Engineer: The target is a bacterial 2Fe-2S ferredoxin-type domain-containing protein.

Target sequence: MDQAAKIKLHISGKTYEIECDPDETVLEAALRQDIDAPYSCMSGTCNACQAKVVAGKVEMETCEALTPEEVESGECLTCQAHPTTNSIELRYPI

Starting antibody Fv, numbered sequentially along each chain: VH: EVHLLESGGNLVQPGGSLRLSCAASGFTISDYQMSWVRQAPGKGLEWVSGVAANSGDFDYADAVKGRFTITRDNSKNTLYLQMNSLRAEDTAIYYCAKLGFFPSDPNPASWGQGTLVTVSS VL: DIQMTQSPSSLSASVGDRVTITCQASQDIYNFLAWYQQKPGKAPELRIYDADTLHTGVPSRFSGSGSGTDFTFTISSLQPEDIATYYCQQKLTDPLTFGPGTKVDIK

Computed backbone of the complex, before any changes:
Amino acid sequence: MDQAAKIKLHISGKTYEIECDPDETVLEAALRQDIDAPYSCMSGTCNACQAKVVAGKVEMETCEALTPEEVESGECLTCQAHPTTNSIELRYPI
Amino acid sequence: EVHLLESGGNLVQPGGSLRLSCAASGFTISDYQMSWVRQAPGKGLEWVSGVAANSGDFDYADAVKGRFTITRDNSKNTLYLQMNSLRAEDTAIYYCAKLGFFPSDPNPASWGQGTLVTVSS
Amino acid sequence: DIQMTQSPSSLSASVGDRVTITCQASQDIYNFLAWYQQKPGKAPELRIYDADTLHTGVPSRFSGSGSGTDFTFTISSLQPEDIATYYCQQKLTDPLTFGPGTKVDIK
């Protein structure tokens, strides 16, 4: 994938449209573009960066802080997630 | 325990101004999406304004844009709604609400008791 | 803006009856829908969030279902304390709009 993926983020009722480069996580892309997305550990061992993927797909380097049921329902850790489709849409619980 | 207490509601003439306050306790207001929701007498709930968790970005319903200003004072753990150029249709009970939550949060939505604003000549 | 509608606007039912209220969004809100109960003279109280998740402490006779644009709130066996107005709210994007409400009374 040589092109940046398009990301739509829903945080506290605000909607942001950003681009995620092939080699950065969703969280890294958000922070690079001055979006105050939630996080703490950035290592996948806590769920502070958790969001639900409502459209598109991601893959995660690790998902220790998520139950298998959460992953199956579309939850991801944005500090570990990379888009695998040209566009994705995520909604944070806060 | 999460508690929200609104104040500042009063009788005011059209064109006047009021500032509503919402004192929060039991949580840090900057960690959550906070909102003002109003209810005119005998009517339904109407979302008025909100402020995002962390960033403090804000938004307004179209009916109040340019007239109302939401602010958050983190040092006082208090949410404000400055209402200018008030109109009769702004008459309502105004509620402060905590609407965001983390998955482990035992209180995913909390509301204050409301404060009455009456706009009448 | 996302418009929310509810049906019916009011209903009367007997104690023990099954009550069903529907809510429709003008666009896909996935499952980001809450249901509130408001008793006369009181602030709203959360009953259901994320369309089908029962808030802690809410009696099991309450349930929610649906996703996308069509949602249903059900009271399986109506009780006298359930007399209230019920509102849905979308929680996807600002303005976080409410449905117009459904007033539930006992016959």

Analyst: All structures and binding effects here are computed rather than measured, so they may be mistaken.

Engineer: What does heavy F58→T do?

Analyst: Heavy F58 hydrogen-bonds to target K14 through its backbone. With threonine, predicted binding is improved, and this variant becomes the template. The same backbone bond remains, so the contacts don't explain the gain.

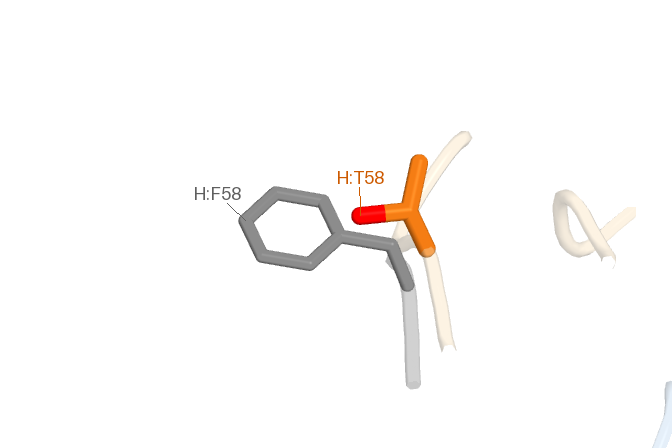
Heavy F58→T, with the old side chain gray and the new one orange; target residues, blue in other close-ups, are too distant to appear. Dashes in these pictures mark polar contacts in a single prediction; a bond that most other predictions lack is treated as absent in the text.

Engineer: What about light Y30→L with light K91→Y?

Analyst: Light Y30 lies against target V54 and E89 and hydrogen-bonds to the latter, while the light K91 backbone bonds to target R91. The pair gives a large predicted loss, and the template stays. No reliable bound structure emerges. Leucine cannot supply tyrosine's hydrogen bond, which may matter, but either mutation could be responsible.

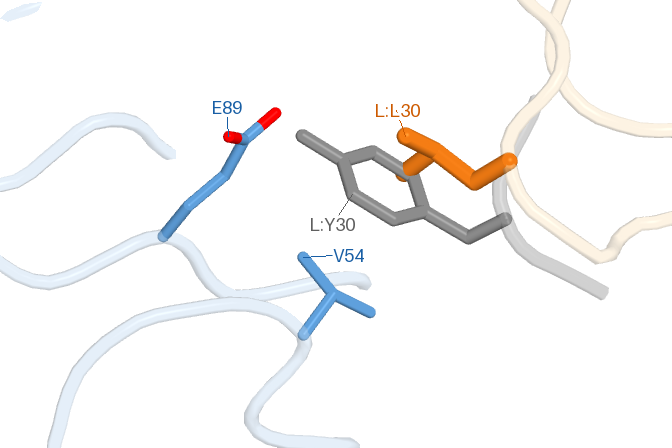
Light Y30→L beside target V54 and E89.

Engineer: And heavy N54→R together with light L92→Y?

Analyst: Heavy N54 touches target I11 and D36, bonding to the D36 backbone, and light L92 rests on target H10. This variant comes out far behind in the prediction, with no trustworthy placement on the target. Both replacements are larger, so crowding is a possible cause.

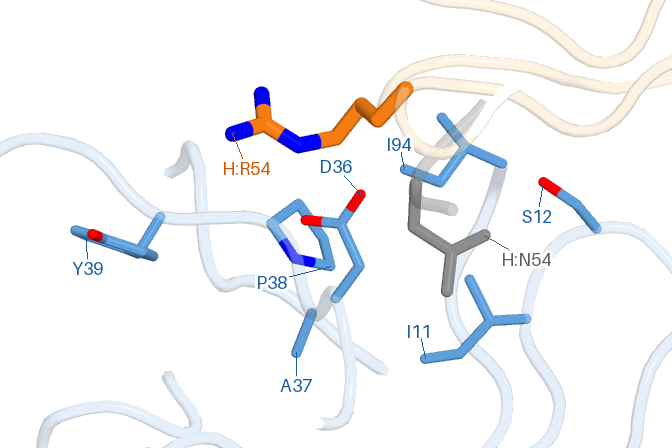
Heavy N54→R among target residues including I11, S12, D36 and I94.

Engineer: Suppose light L92→F is paired with heavy F102→I.

Analyst: The leucine meets target H10, and heavy F102, in CDR-H3, meets target I94. Predicted binding is sharply reduced, and the new contacts are too uncertain to describe. Both positions stay hydrophobic, which suggests that shape matters at one or both.

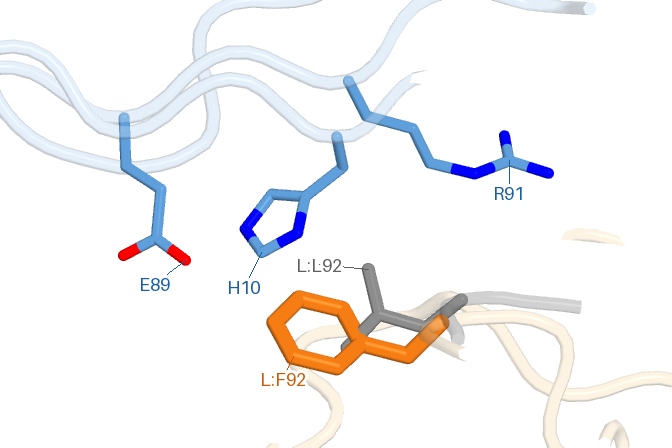
Light L92→F near target H10, E89 and R91.

Engineer: How do light F32→K and light T93→N fare?

Analyst: Light F32 sits against target K52, V54 and R91, and light T93 hydrogen-bonds to the backbone of target G13. The variant underperforms badly in silico and has no dependable binding geometry. A lysine could be repelled by those basic target residues, and asparagine may misplace the hydrogen bond, but the effects aren't separated.

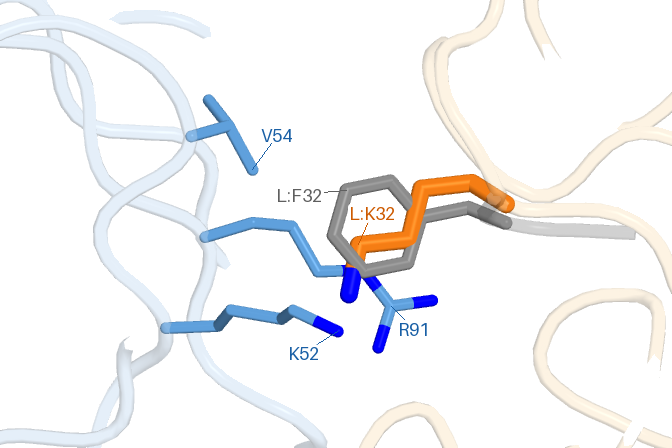
Light F32→K with target K52, V54 and R91.

Engineer: What happens with heavy S104→Y?

Analyst: This CDR-H3 serine only grazes target N47. The mutation brings a predicted gain and joins the template. Tyrosine hydrogen-bonds to target E75 and lies against E75 and P93, so its longer reach probably helps. That comes despite losing the bond from heavy Q33 to the target S12 backbone, the contact of heavy N54 with target D36, and the backbone bond between heavy F101 and target P93.

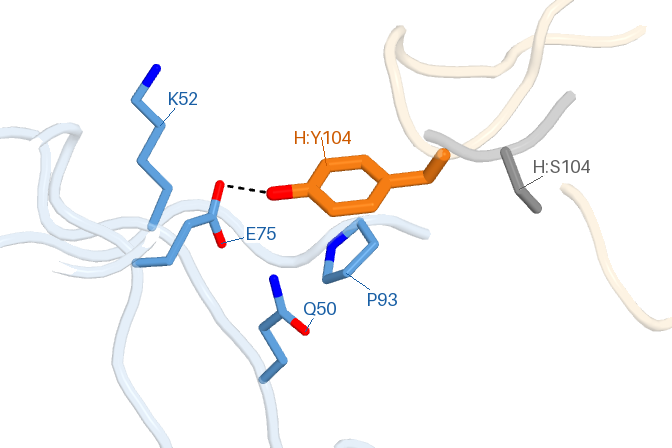
Heavy S104→Y with target Q50, K52, E75 and P93.

Engineer: From there, what about heavy Y104→W plus light L92→T?

Analyst: Heavy Y104 has those contacts with target E75 and P93, and light L92 still touches target H10. The predicted loss is large, so the template keeps both residues. The complex cannot be modelled with confidence. Tryptophan lacks the tyrosine hydroxyl and threonine offers less nonpolar surface than leucine; either might contribute.

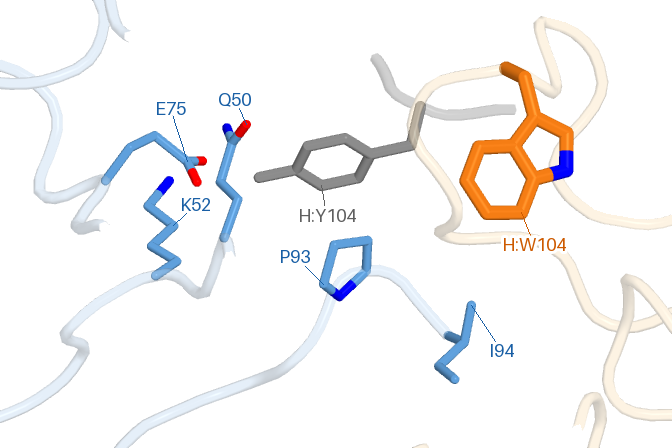
Heavy Y104→W near target Q50, K52, E75, P93 and I94.

Engineer: Take light F32→D with light D94→Y.

Analyst: In this template, light F32 contacts target V54 and R91. Light D94 nestles against target G13, and their backbones share a hydrogen bond. The variant falls far behind in the prediction, without a reliable arrangement to inspect. Removing the aromatic face at light 32 could cost packing, and a bulky ring at light 94 could disturb the close backbone approach.

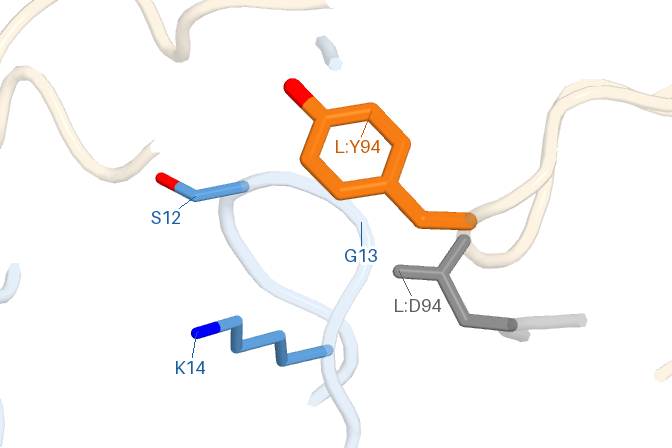
Light D94→Y beside target S12, G13 and K14.

Engineer: What of heavy F102→W combined with light N31→S?

Analyst: Neither old residue holds a steady target contact in this template. The pair outperforms it in silico, and both mutations are carried forward. The tryptophan just brushes target R91, and the serine makes no lasting contact. Elsewhere, heavy Q33 trades packing against target S12 for a bond to its backbone, the light K91 backbone regains its bond to target R91, and heavy Y104 loses its bond to target E75. The benefit may be an indirect adjustment of the interface, and neither mutation can take sole credit.

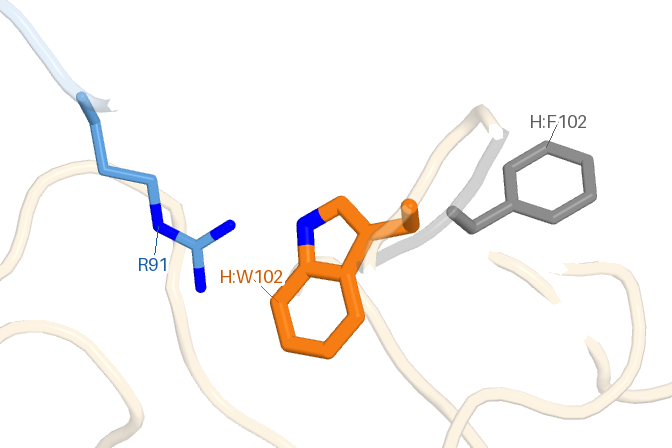
Heavy F102→W with target R91.

Engineer: And the neighboring position, heavy F101→Y?

Analyst: Heavy F101 leans on target P93 and I94, at the end of the target chain. Predicted binding is reduced, so the template is unchanged. The tyrosine's backbone bonds to the backbones of both residues, while heavy W102 gains contact with target P38 and A48, and heavy Q33 with target S12. Those added contacts don't account for a loss.

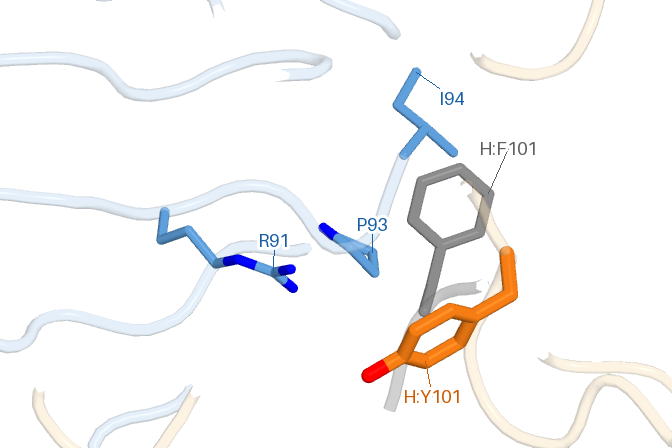
Heavy F101→Y near target R91, P93 and I94.

Engineer: How about heavy A52→M with light L92→Y?

Analyst: Heavy A52 lightly touches target S12 and K14, and light L92 lies on target H10. Here there is a large predicted loss, with no credible docked structure. Methionine may not fit where alanine does. However, every variant altering light L92 has fared similarly, always with a second mutation, so losing the leucine is also a suspect.

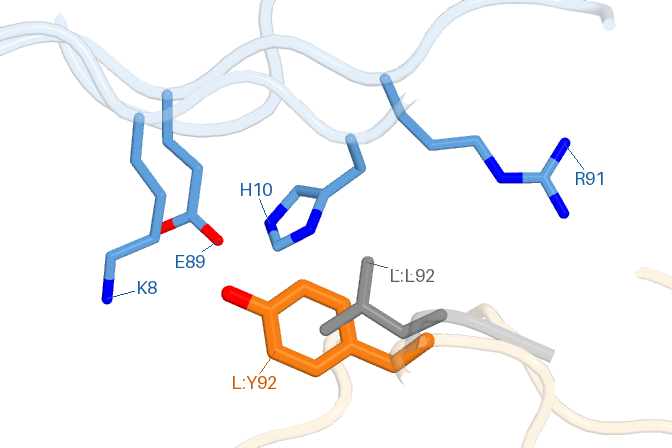
Light L92→Y with target K8, H10, E89 and R91.

Engineer: What if heavy F101→Y comes with heavy Y104→S?

Analyst: Heavy F101 contacts target P93 and I94. Heavy Y104 now hydrogen-bonds to target Q50 and rests against Q50 and P93. This combination comes out ahead in the prediction and becomes the template. Heavy Y101 makes backbone bonds with target P93 and I94 and also presses against P93, while the restored serine skims target N47. Heavy W102 picks up target P38 and A48, and heavy Q33 packs against target S12. Heavy D59 loses packing with target K14, and light T93 loses a bond to target T15.

Since heavy F101→Y alone is a predicted loss, the positions appear coupled. Perhaps tyrosines at both heavy 101 and 104 compete for room around target P93, whereas either one can be accommodated.

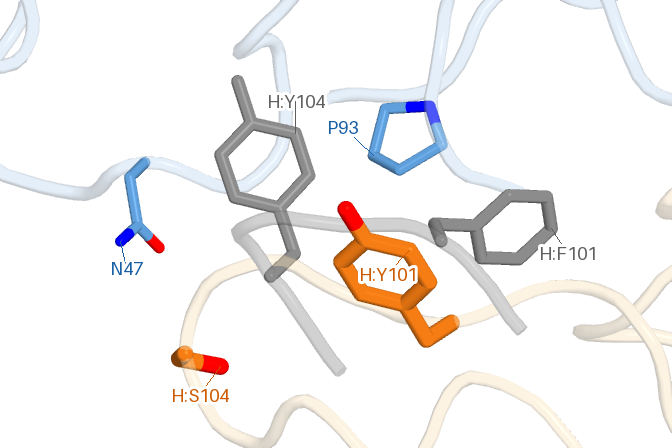
Heavy F101→Y and heavy Y104→S with target N47 and P93.

Engineer: What does heavy W102→F do in that setting?

Analyst: The tryptophan spans target P38, A48 and I94. Predicted binding is essentially unchanged, and the template retains tryptophan. Phenylalanine keeps only the I94 contact, suggesting that the smaller ring suffices here and the wider coverage adds little.

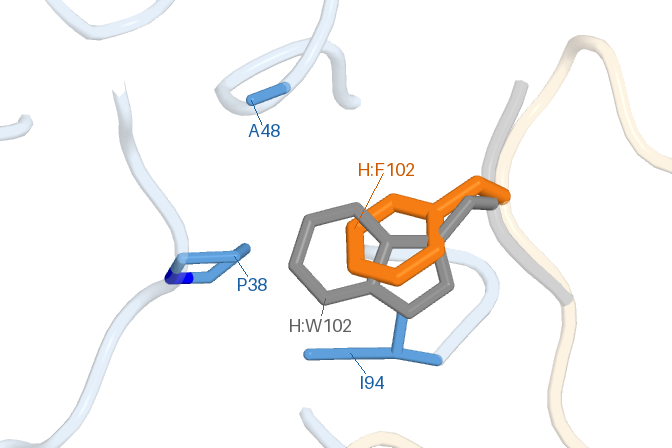
Heavy W102→F beside target P38, A48 and I94.

Engineer: And heavy S104→M?

Analyst: The serine has only its glancing contact with target N47. Methionine underperforms in silico, so serine stays. The new side chain finds no steady partner, and heavy D57 loses its contact with target K14. A flexible nonpolar chain may be a burden when it has nothing to settle against.

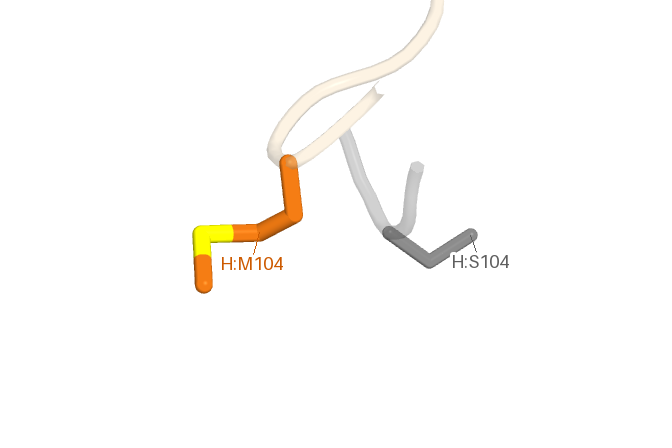
Heavy S104→M, with no target residue near enough to be drawn.

Engineer: How does light T93→S compare?

Analyst: Light T93 hydrogen-bonds to the backbone of target G13. Predicted binding is greatly reduced, and the template keeps threonine. Serine loses the bond and makes only faint contact with target G13 and T15. CDR-H3 changes too: heavy Y101 loses its packing with target P93 and its backbone bond to I94, and heavy P103 leaves target Q50, although heavy W102 gains target P93. Both side chains carry a hydroxyl, so threonine's methyl group plausibly helps hold the bonding geometry.

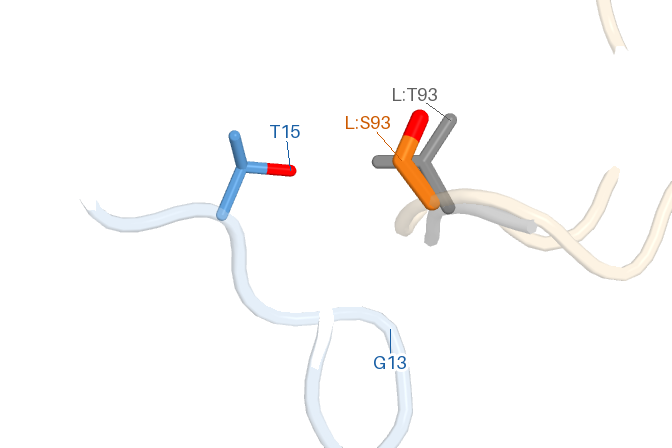
Light T93→S near target G13 and T15.

Engineer: What about heavy Y101→F with light T93→D?

Analyst: Heavy Y101 has backbone bonds to target P93 and I94 and lies against P93, while light T93 bonds to the target G13 backbone. The variant lands far behind in the prediction and is set aside, its binding geometry unresolved. The serine result makes light 93 a likely contributor, though the heavy mutation may share the blame.

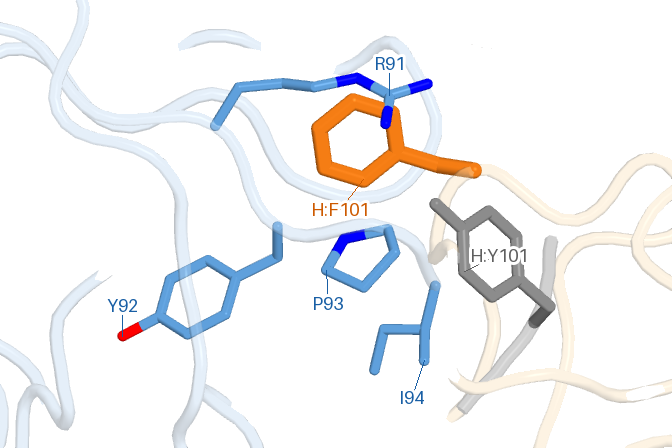
Heavy Y101→F with target R91, Y92, P93 and I94.

Engineer: Which design ranks highest overall?

Analyst: The template carrying heavy F58→T, F101→Y and F102→W with light N31→S, and with heavy 104 back at serine. Its predicted binding is much improved over the start, and its interface is modelled with confidence.

Its sequence: VH: EVHLLESGGNLVQPGGSLRLSCAASGFTISDYQMSWVRQAPGKGLEWVSGVAANSGDTDYADAVKGRFTITRDNSKNTLYLQMNSLRAEDTAIYYCAKLGYWPSDPNPASWGQGTLVTVSS VL: DIQMTQSPSSLSASVGDRVTITCQASQDIYSFLAWYQQKPGKAPELRIYDADTLHTGVPSRFSGSGSGTDFTFTISSLQPEDIATYYCQQKLTDPLTFGPGTKVDIK

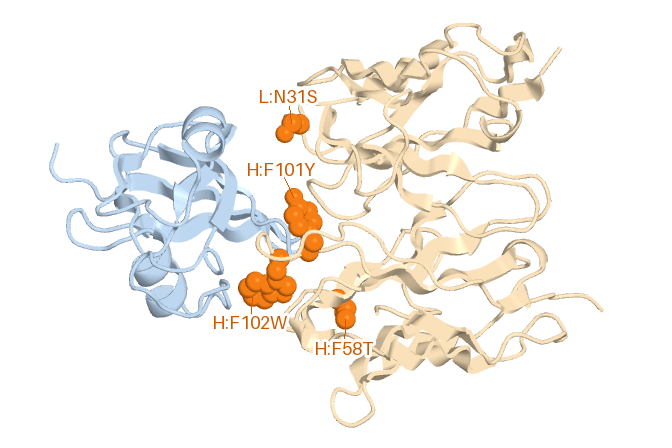
The whole final complex, with the target pale blue, the binder pale orange and side chains that differ from the start as orange spheres.

Engineer: So what does this target want from a binder?

Analyst: The predictions favor a polar grip on the target's S12 to K14 stretch. Heavy Q33 and the heavy A53 backbone bond to S12, light T93 and the light D94 backbone bond to G13, and heavy D59 and light D94 form salt bridges with K14. Threonine at light 93 has the clearest support, since even serine is a large predicted loss.

Around target P93 and I94, they favor aromatic CDR-H3 residues: tyrosine at heavy 101 when serine occupies 104, and either tryptophan or phenylalanine at heavy 102. Threonine is preferred to phenylalanine at heavy 58, for no evident contact reason.

On the target's strands, they favor keeping light Y30 against V54 and E89, light F32 against K52, V54 and R91, and light L92 against H10. That evidence comes only from paired mutations, as do the cautions against charge at light 32 and extra bulk at heavy 52, heavy 54 or light 94. More directly, the predictions advise against methionine at heavy 104 and against tyrosines at heavy 101 and 104 together.